Substitutions in a minibinder against a PepSY-like domain

The target is a beta-lactamase-inhibitor-like PepSY-like domain-containing protein from Bacteroidota.

Target sequence: MHRILQHIFHAGRKNPPKAVLDAFVAQYGESLNIEWLKENENYEAVFYKENTEIIAIFSASGVLLEQKFNLDLSLVTPPVAAQASAVGELMNLIEIDRQGKIYYEIIARDGMLDRYSLLLEENGTVLEKRKL

Starting binder sequence: DEEKEEIRELIEKIFEEMEESGKKDPQLLYVLERIKVRLDSSENIEEFAKSRESIELRIKQLKIIETSYPSEYLVELIKLLEKVLKEQ

Predicted structure:
Amino acid sequence: MHRILQHIFHAGRKNPPKAVLDAFVAQYGESLNIEWLKENENYEAVFYKENTEIIAIFSASGVLLEQKFNLDLSLVTPPVAAQASAVGELMNLIEIDRQGKIYYEIIARDGMLDRYSLLLEENGTVLEKRKL
Amino acid sequence: DEEKEEIRELIEKIFEEMEESGKKDPQLLYVLERIKVRLDSSENIEEFAKSRESIELRIKQLKIIETSYPSEYLVELIKLLEKVLKEQ
Repeated sequence: MHRILQHIFHAGRKNPPKAVLDAFVAQYGESLNIEWLKENENYEAVFYKENTEIIAIFSASGVLLEQKFNLDLSLVTPPVAAQASAVGELMNLIEIDRQGKIYYEIIARDGMLDRYSLLLEENGTVLEKRKL
Repeated sequence: DEEKEEIRELIEKIFEEMEESGKKDPQLLYVLERIKVRLDSSENIEEFAKSRESIELRIKQLKIIETSYPSEYLVELIKLLEKVLKEQ
């Protein structure tokens, strides 16, 4: 467990290549307090824009592969809300944009206070459900 | 820096609890990872605390997790992060 986090920590201290930095600025503008992580051959940026946490994943050549938005719960769409309600209470809402294809990752909590992670297609189709 | 080391120690104790219980909570692991990355990339607690939005989000996430993962160390971590924000 600690060794896994140690590997992630070492990757997160690497400065990204210029191509990634240029791509970041082109996409989001300049931002302060960007947390960079290297994962395999990709670069992950965690930062804030307009009170929203954004996670952006770039290839080493600066291609934006994926972006995630940690959304206010009020932005939940009806099909996603229906899936959350089937479990219980919606606790967290993440919109995942993979080069134009939208998915949602939610955390929902049931009456026994157990948390579940669900990965959903934009239309609410459940791709994955995992008890946390 | 004393507060940085206290935060790091609490994170390590929570990792030990998860290992001993055999319960691998991926949300808790992710949140602790994000805190540790920012903590270790900061020279001191004052620099760590500059990322107020990040710390506030992590506190919110930890409080949600704590409802289904009660741990004295997790409670202490939340309190310490809140103290850090208040002092800045």

All structures and binding outcomes here are computed predictions, not laboratory measurements.

1. At first pass, D25->E with S41->W is predicted to hurt binding severely. In the starting binder, loop residue D25 forms a salt bridge with target R115, and S41 in helix 2 grazes target R13. The mutant has no reliable pose, so neither the longer acid nor the bulky indole can be singled out.

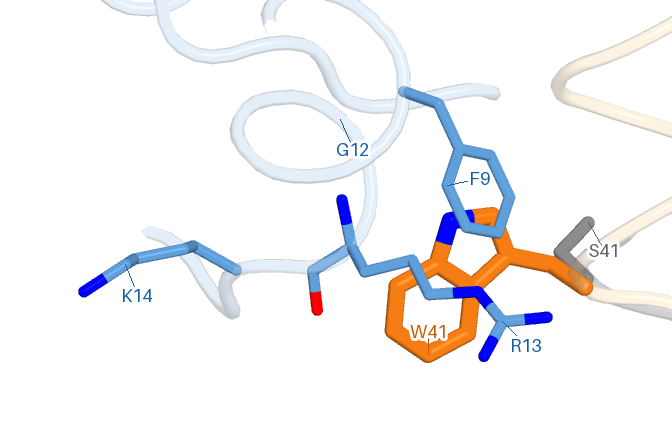
S41->W laid onto the earlier pose near target F9, G12, R13 and K14, with the old side chain gray, the new one orange and target residues blue. In every panel, a dashed line is a polar contact in that particular model; only those that persist from model to model count as bonds in the text.

2. Summed up, the prediction for K24->V, D25->M and R38->T is far worse. Loop residue K24 has no steady partner, but R38 in helix 2 pairs with target E35 and hydrogen-bonds to the backbone of target N33. Removing the charges at 25 and 38 may explain why no convincing complex emerges.

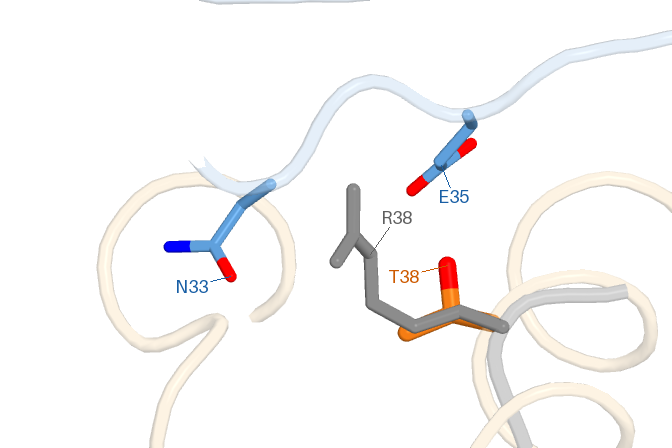
R38->T laid onto the earlier pose beside target N33 and E35.

3. After E53->T and S54->W, the binder is expected to bind far more loosely. Both original helix 4 residues rest against target Y48, and S54 hydrogen-bonds to target E35. Tryptophan may crowd this site, but the pose is uncertain and the substitutions are not separated.

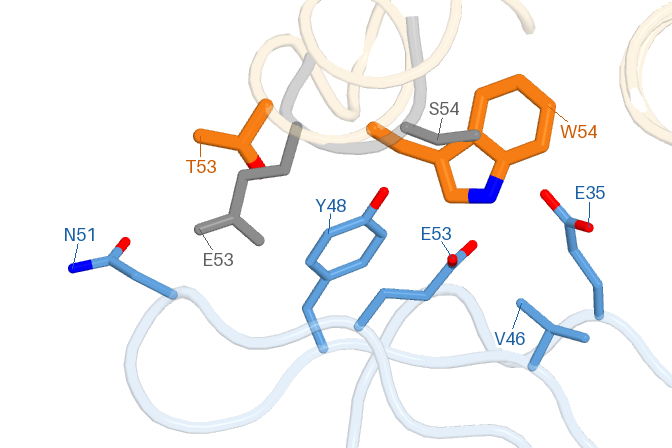
S54->W and E53->T laid onto the earlier pose near target E35, V46 and Y48.

4. L57->F, in helix 4, appears neutral for predicted binding. Leucine lies against target E53, and the ring also reaches target Y48 and N70. Binder E33 and R34 meanwhile lose their packing on target I8 and V46, possibly offsetting the gain. The starting design remains the running best.

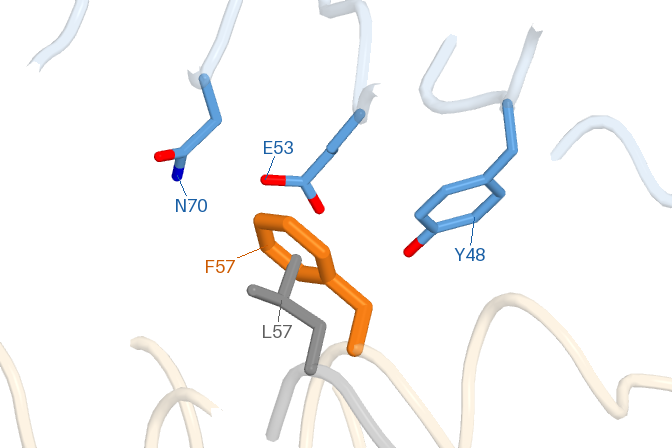
L57->F among target Y48, E53 and N70.

5. In a word, the prediction for V37->T is worse. This helix 2 valine has no steady target contact, yet replacing a methyl with a hydroxyl leaves the pose uncertain. The contacts do not explain the loss.

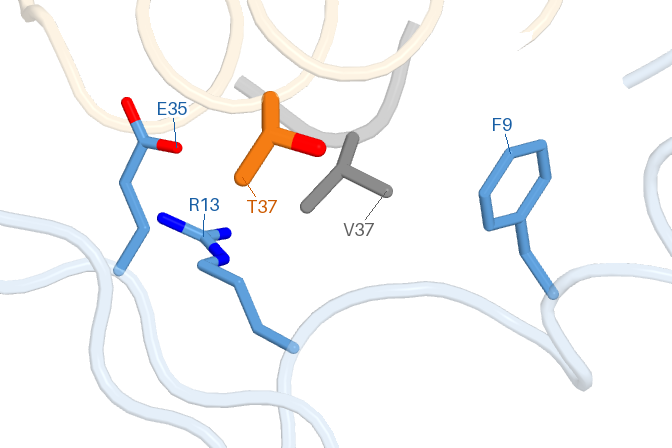
V37->T near target F9, R13 and E35.

6. With F15->Y, S54->I and I64->Q, predicted binding stays about as before. The pose shifts, and the helix 1 ring at 15 moves from target L5 to I4. I54 gives up the serine's contacts with target E35 and Y48, while Q64 in helix 4 still packs on target M91 and adds a hydrogen bond to its backbone. Gains and losses may cancel, and none of the substitutions is kept.

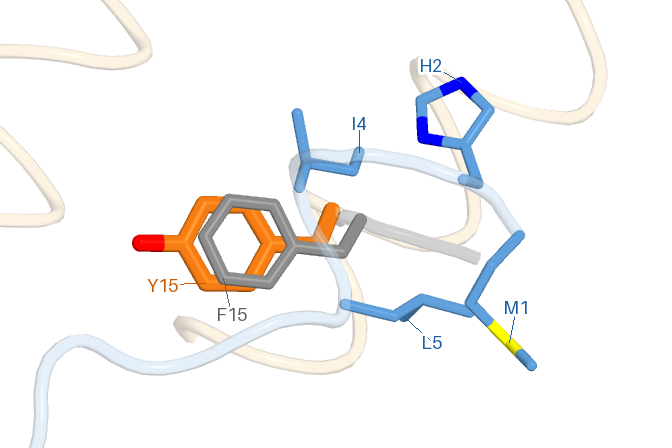
F15->Y beside target M1, H2, I4 and L5.

7. E12->I with I64->N seems to leave predicted binding unchanged. Position 12, in helix 1, has no steady partner in either form. Asparagine lies against target M91 as isoleucine does, suggesting that this contact does not demand a hydrophobic side chain.

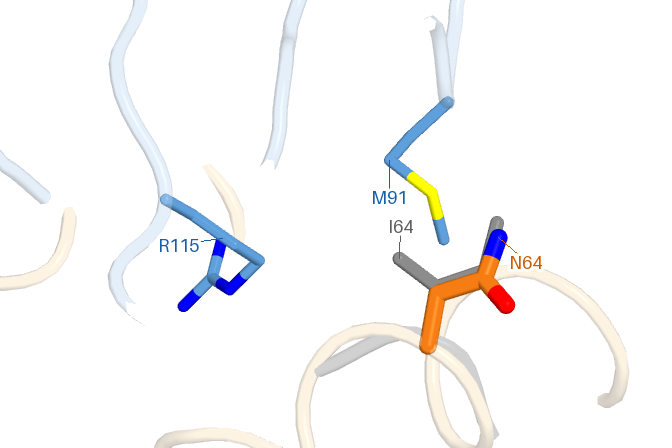
I64->N near target M91 and R115.

8. The computed verdict on K23->V is neutral. The loop lysine only brushes target L132 and valine makes no lasting contact, so little seems to depend on this side chain.

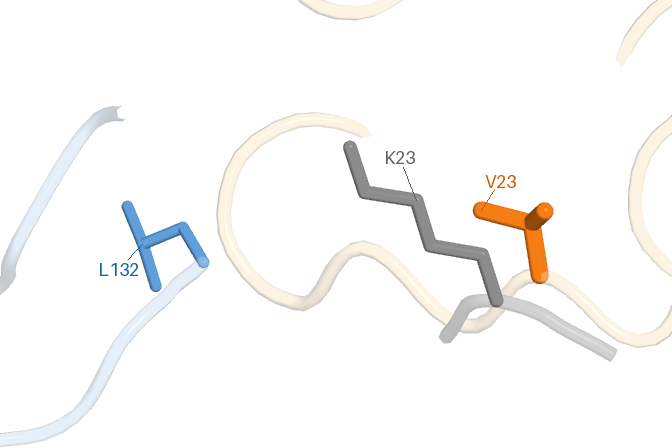
K23->V near target L132.

9. After K36->Y and V37->N, both in helix 2, the binder is predicted to bind more tightly. Where lysine only skims target F9, tyrosine packs against target L5, Q6 and F9 and hydrogen-bonds to target H2. N37 lightly touches target A11, E35 and L37. Binder R8 and E12 also engage the target's N-terminus, while F15, E33 and R34 lose earlier packing. An aromatic ring covering the hydrophobic face of the target's helix is a plausible cause, though it is not tested alone. This mutant becomes the running best.

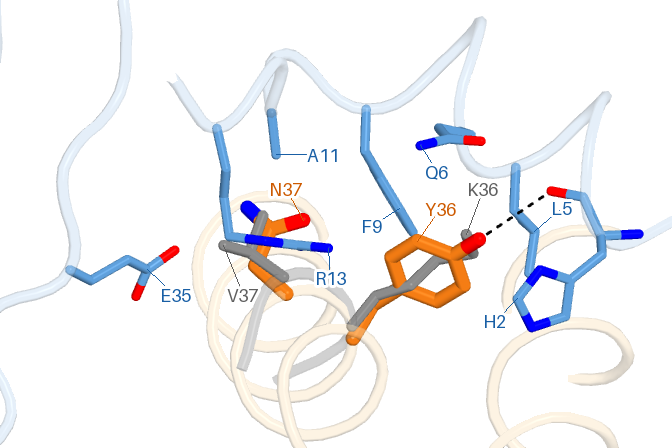
K36->Y and V37->N near target H2, L5, Q6, F9, A11 and E35.

10. S41->D with S51->N looks neutral in the prediction. Aspartate turns packing against target R13 into a salt bridge, while loop position 51 stays peripheral. Binder E12 gains hydrogen bonds to target H2, but binder R38 loses its salt bridge to target E35, perhaps an even trade. Neither substitution is retained.

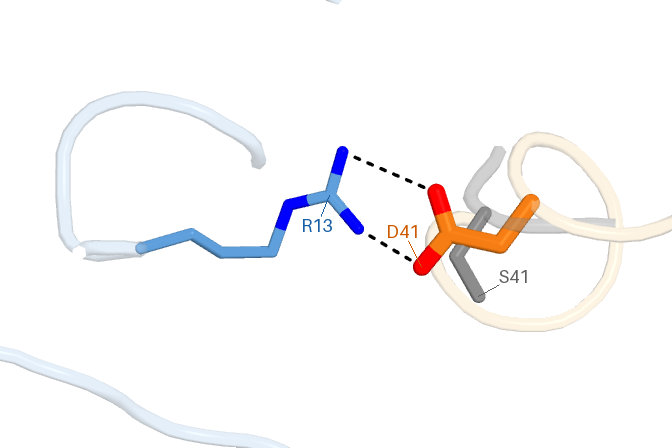
S41->D beside target R13.

11. For P26->E, E33->K and S54->L, the one-word prediction is better. In helix 2, E26 gives up proline's contact with target L132 but pairs with target R130. K33 keeps the packing on target F9 and adds a salt bridge to target E39. L54 extends the contact with target Y48 to target E53, and binder F15 and R34 recover their packing. Complementary charges and a larger nonpolar surface may each contribute. All three substitutions enter the running best.

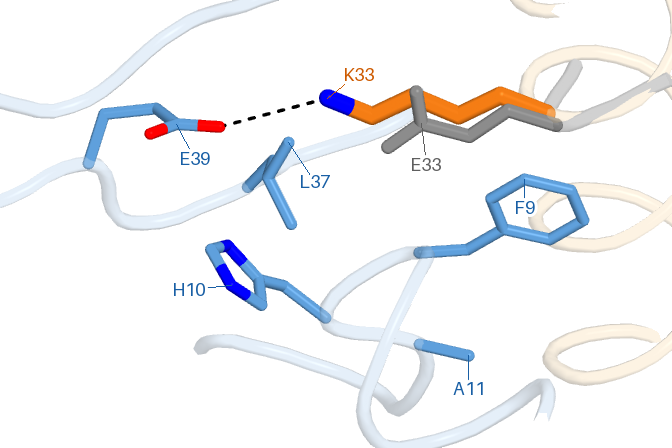
E33->K near target F9, L37 and E39.

12. After E12->I and L32->I, the binder is expected to bind much as before. I12 adds target M1 to the glutamate's contact with target L5, and I32 in helix 2 settles more closely on target F9. The extra hydrophobic contact brings no clear benefit and is not carried forward.

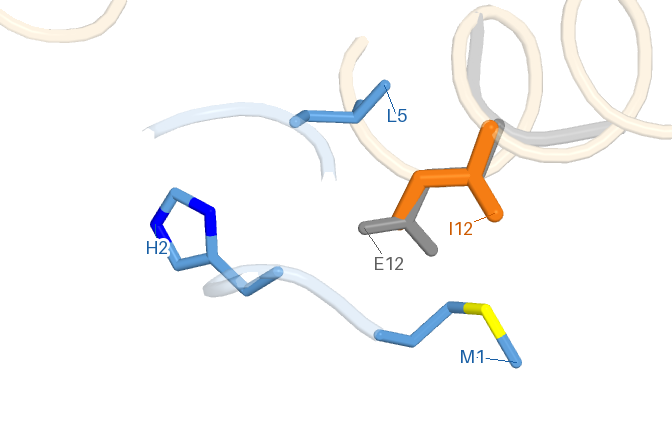
E12->I beside target M1, H2 and L5.

13. E12->R with L29->T is predicted to hurt binding. Arginine largely withdraws from target L5, threonine in helix 2 loses leucine's light touch on target F9, and binder E16 leaves target M1. A looser fit to the target's N-terminal helix may be responsible.

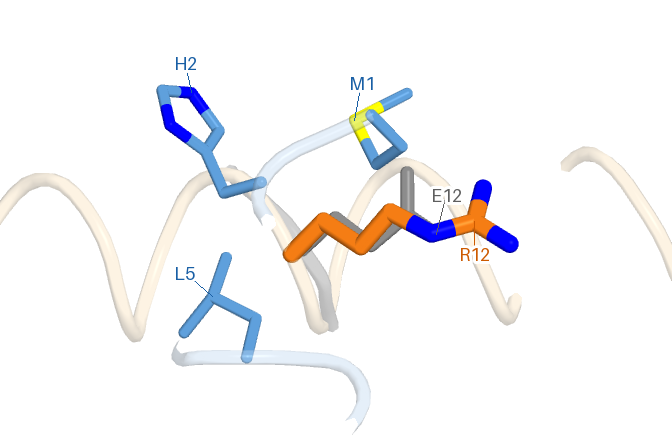
E12->R near target M1, H2 and L5.

14. Taken together, E12->M and D25->E are predicted to be far worse. Methionine spreads from target L5 onto M1 and I4, although binder E16 loses target M1. E25 keeps the salt bridge to target R115 but loses the aspartate's packing on target L132. These modest changes hardly explain so large a drop. Still, every mutant that replaces D25 fares very badly, which suggests that its length matters as well as its charge.

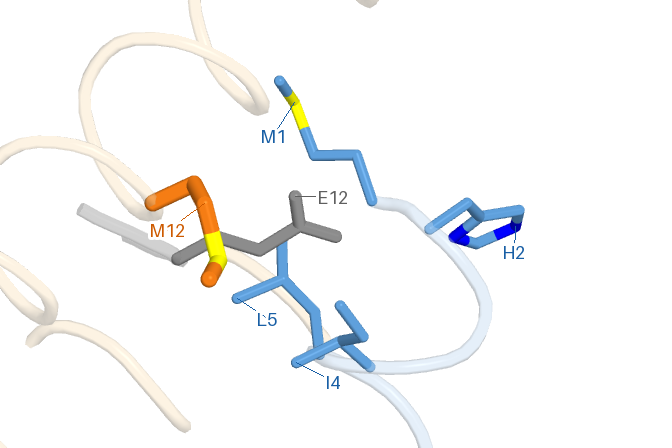
E12->M beside target M1, H2, I4 and L5.

15. With I11->A and D40->E, predicted binding tightens. Position 11, in helix 1, exchanges a glancing contact with target F9 for one with target L5. In helix 2, D40 hydrogen-bonds to the backbone of target G12, whereas E40 has no steady partner. Binder R38 also loses its hydrogen bond to target N33. The contacts do not account for the gain, but this mutant becomes the running best.

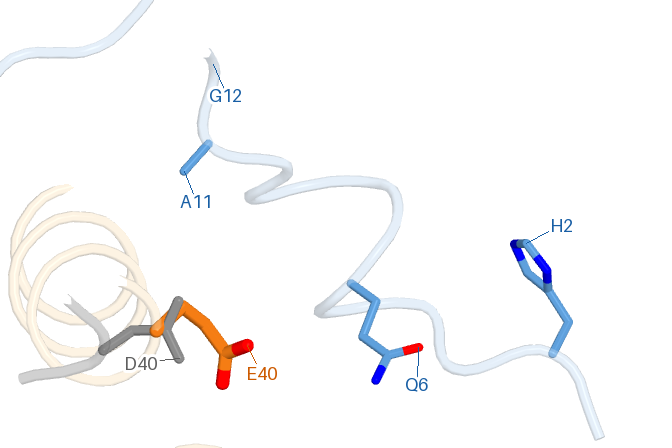
D40->E near target H2, Q6, A11 and G12.

16. T67->E, in helix 4, is predicted to help binding. Threonine's hydrogen bond to target R109 becomes a salt bridge. The substitution is made alone, so the gain belongs to it, probably because a carboxylate complements the positive guanidinium better than a neutral hydroxyl does. It is kept.

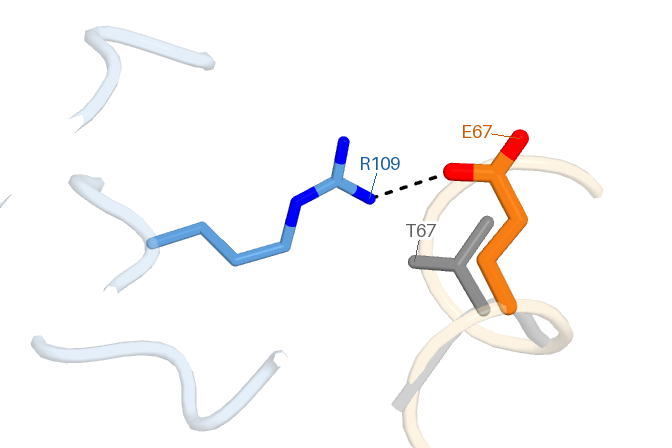
T67->E beside target R109.

This last mutant is the best overall, carrying I11->A, P26->E, E33->K, K36->Y, V37->N, D40->E, S54->L and T67->E. Its modelled interface is confident, and it is predicted to bind far better than the start.

Final binder sequence: DEEKEEIRELAEKIFEEMEESGKKDEQLLYVLKRIYNRLESSENIEEFAKSRELIELRIKQLKIIEESYPSEYLVELIKLLEKVLKEQ

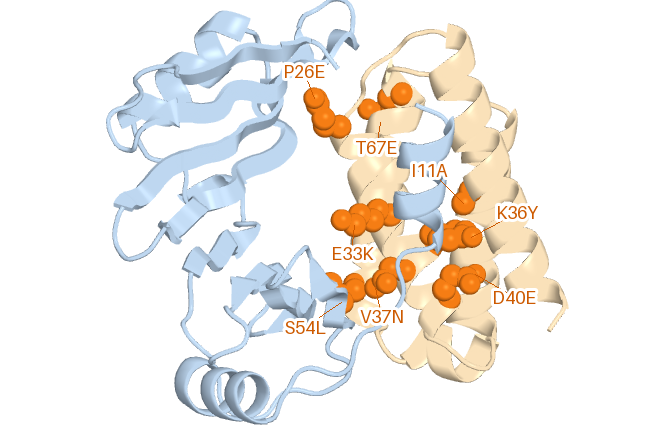
The final complex, with the target pale blue, the binder pale orange and side chains that differ from the start as orange spheres.

The predictions favor a binder that meets the target's arginines with acids: D25 at target R115 and, on the most direct evidence, E67 at target R109. Binder Q27 and S68 also hydrogen-bond to target R115. The target's acidic strands are met by bases, with binder K33 at target E39, R34 at target E35 and E44, R38 at target E35, and R58 at target E53.

Aromatic and aliphatic side chains suit the nonpolar patches: binder F15 on target L5 and I8, L32 and Y36 on target F9, and L54 on target V46, F47 and Y48. Binder positions 23, 57 and 64 appear more tolerant, and extra hydrophobic contact at 12 shows no predicted benefit.

The predictions argue against threonine at binder position 37, and against replacing D25, even with glutamate. They also counsel caution over removing R38, placing tryptophan at 41 or 54, and pairing R12 with T29. Apart from V37->T, these warnings all rest on mutants with several substitutions.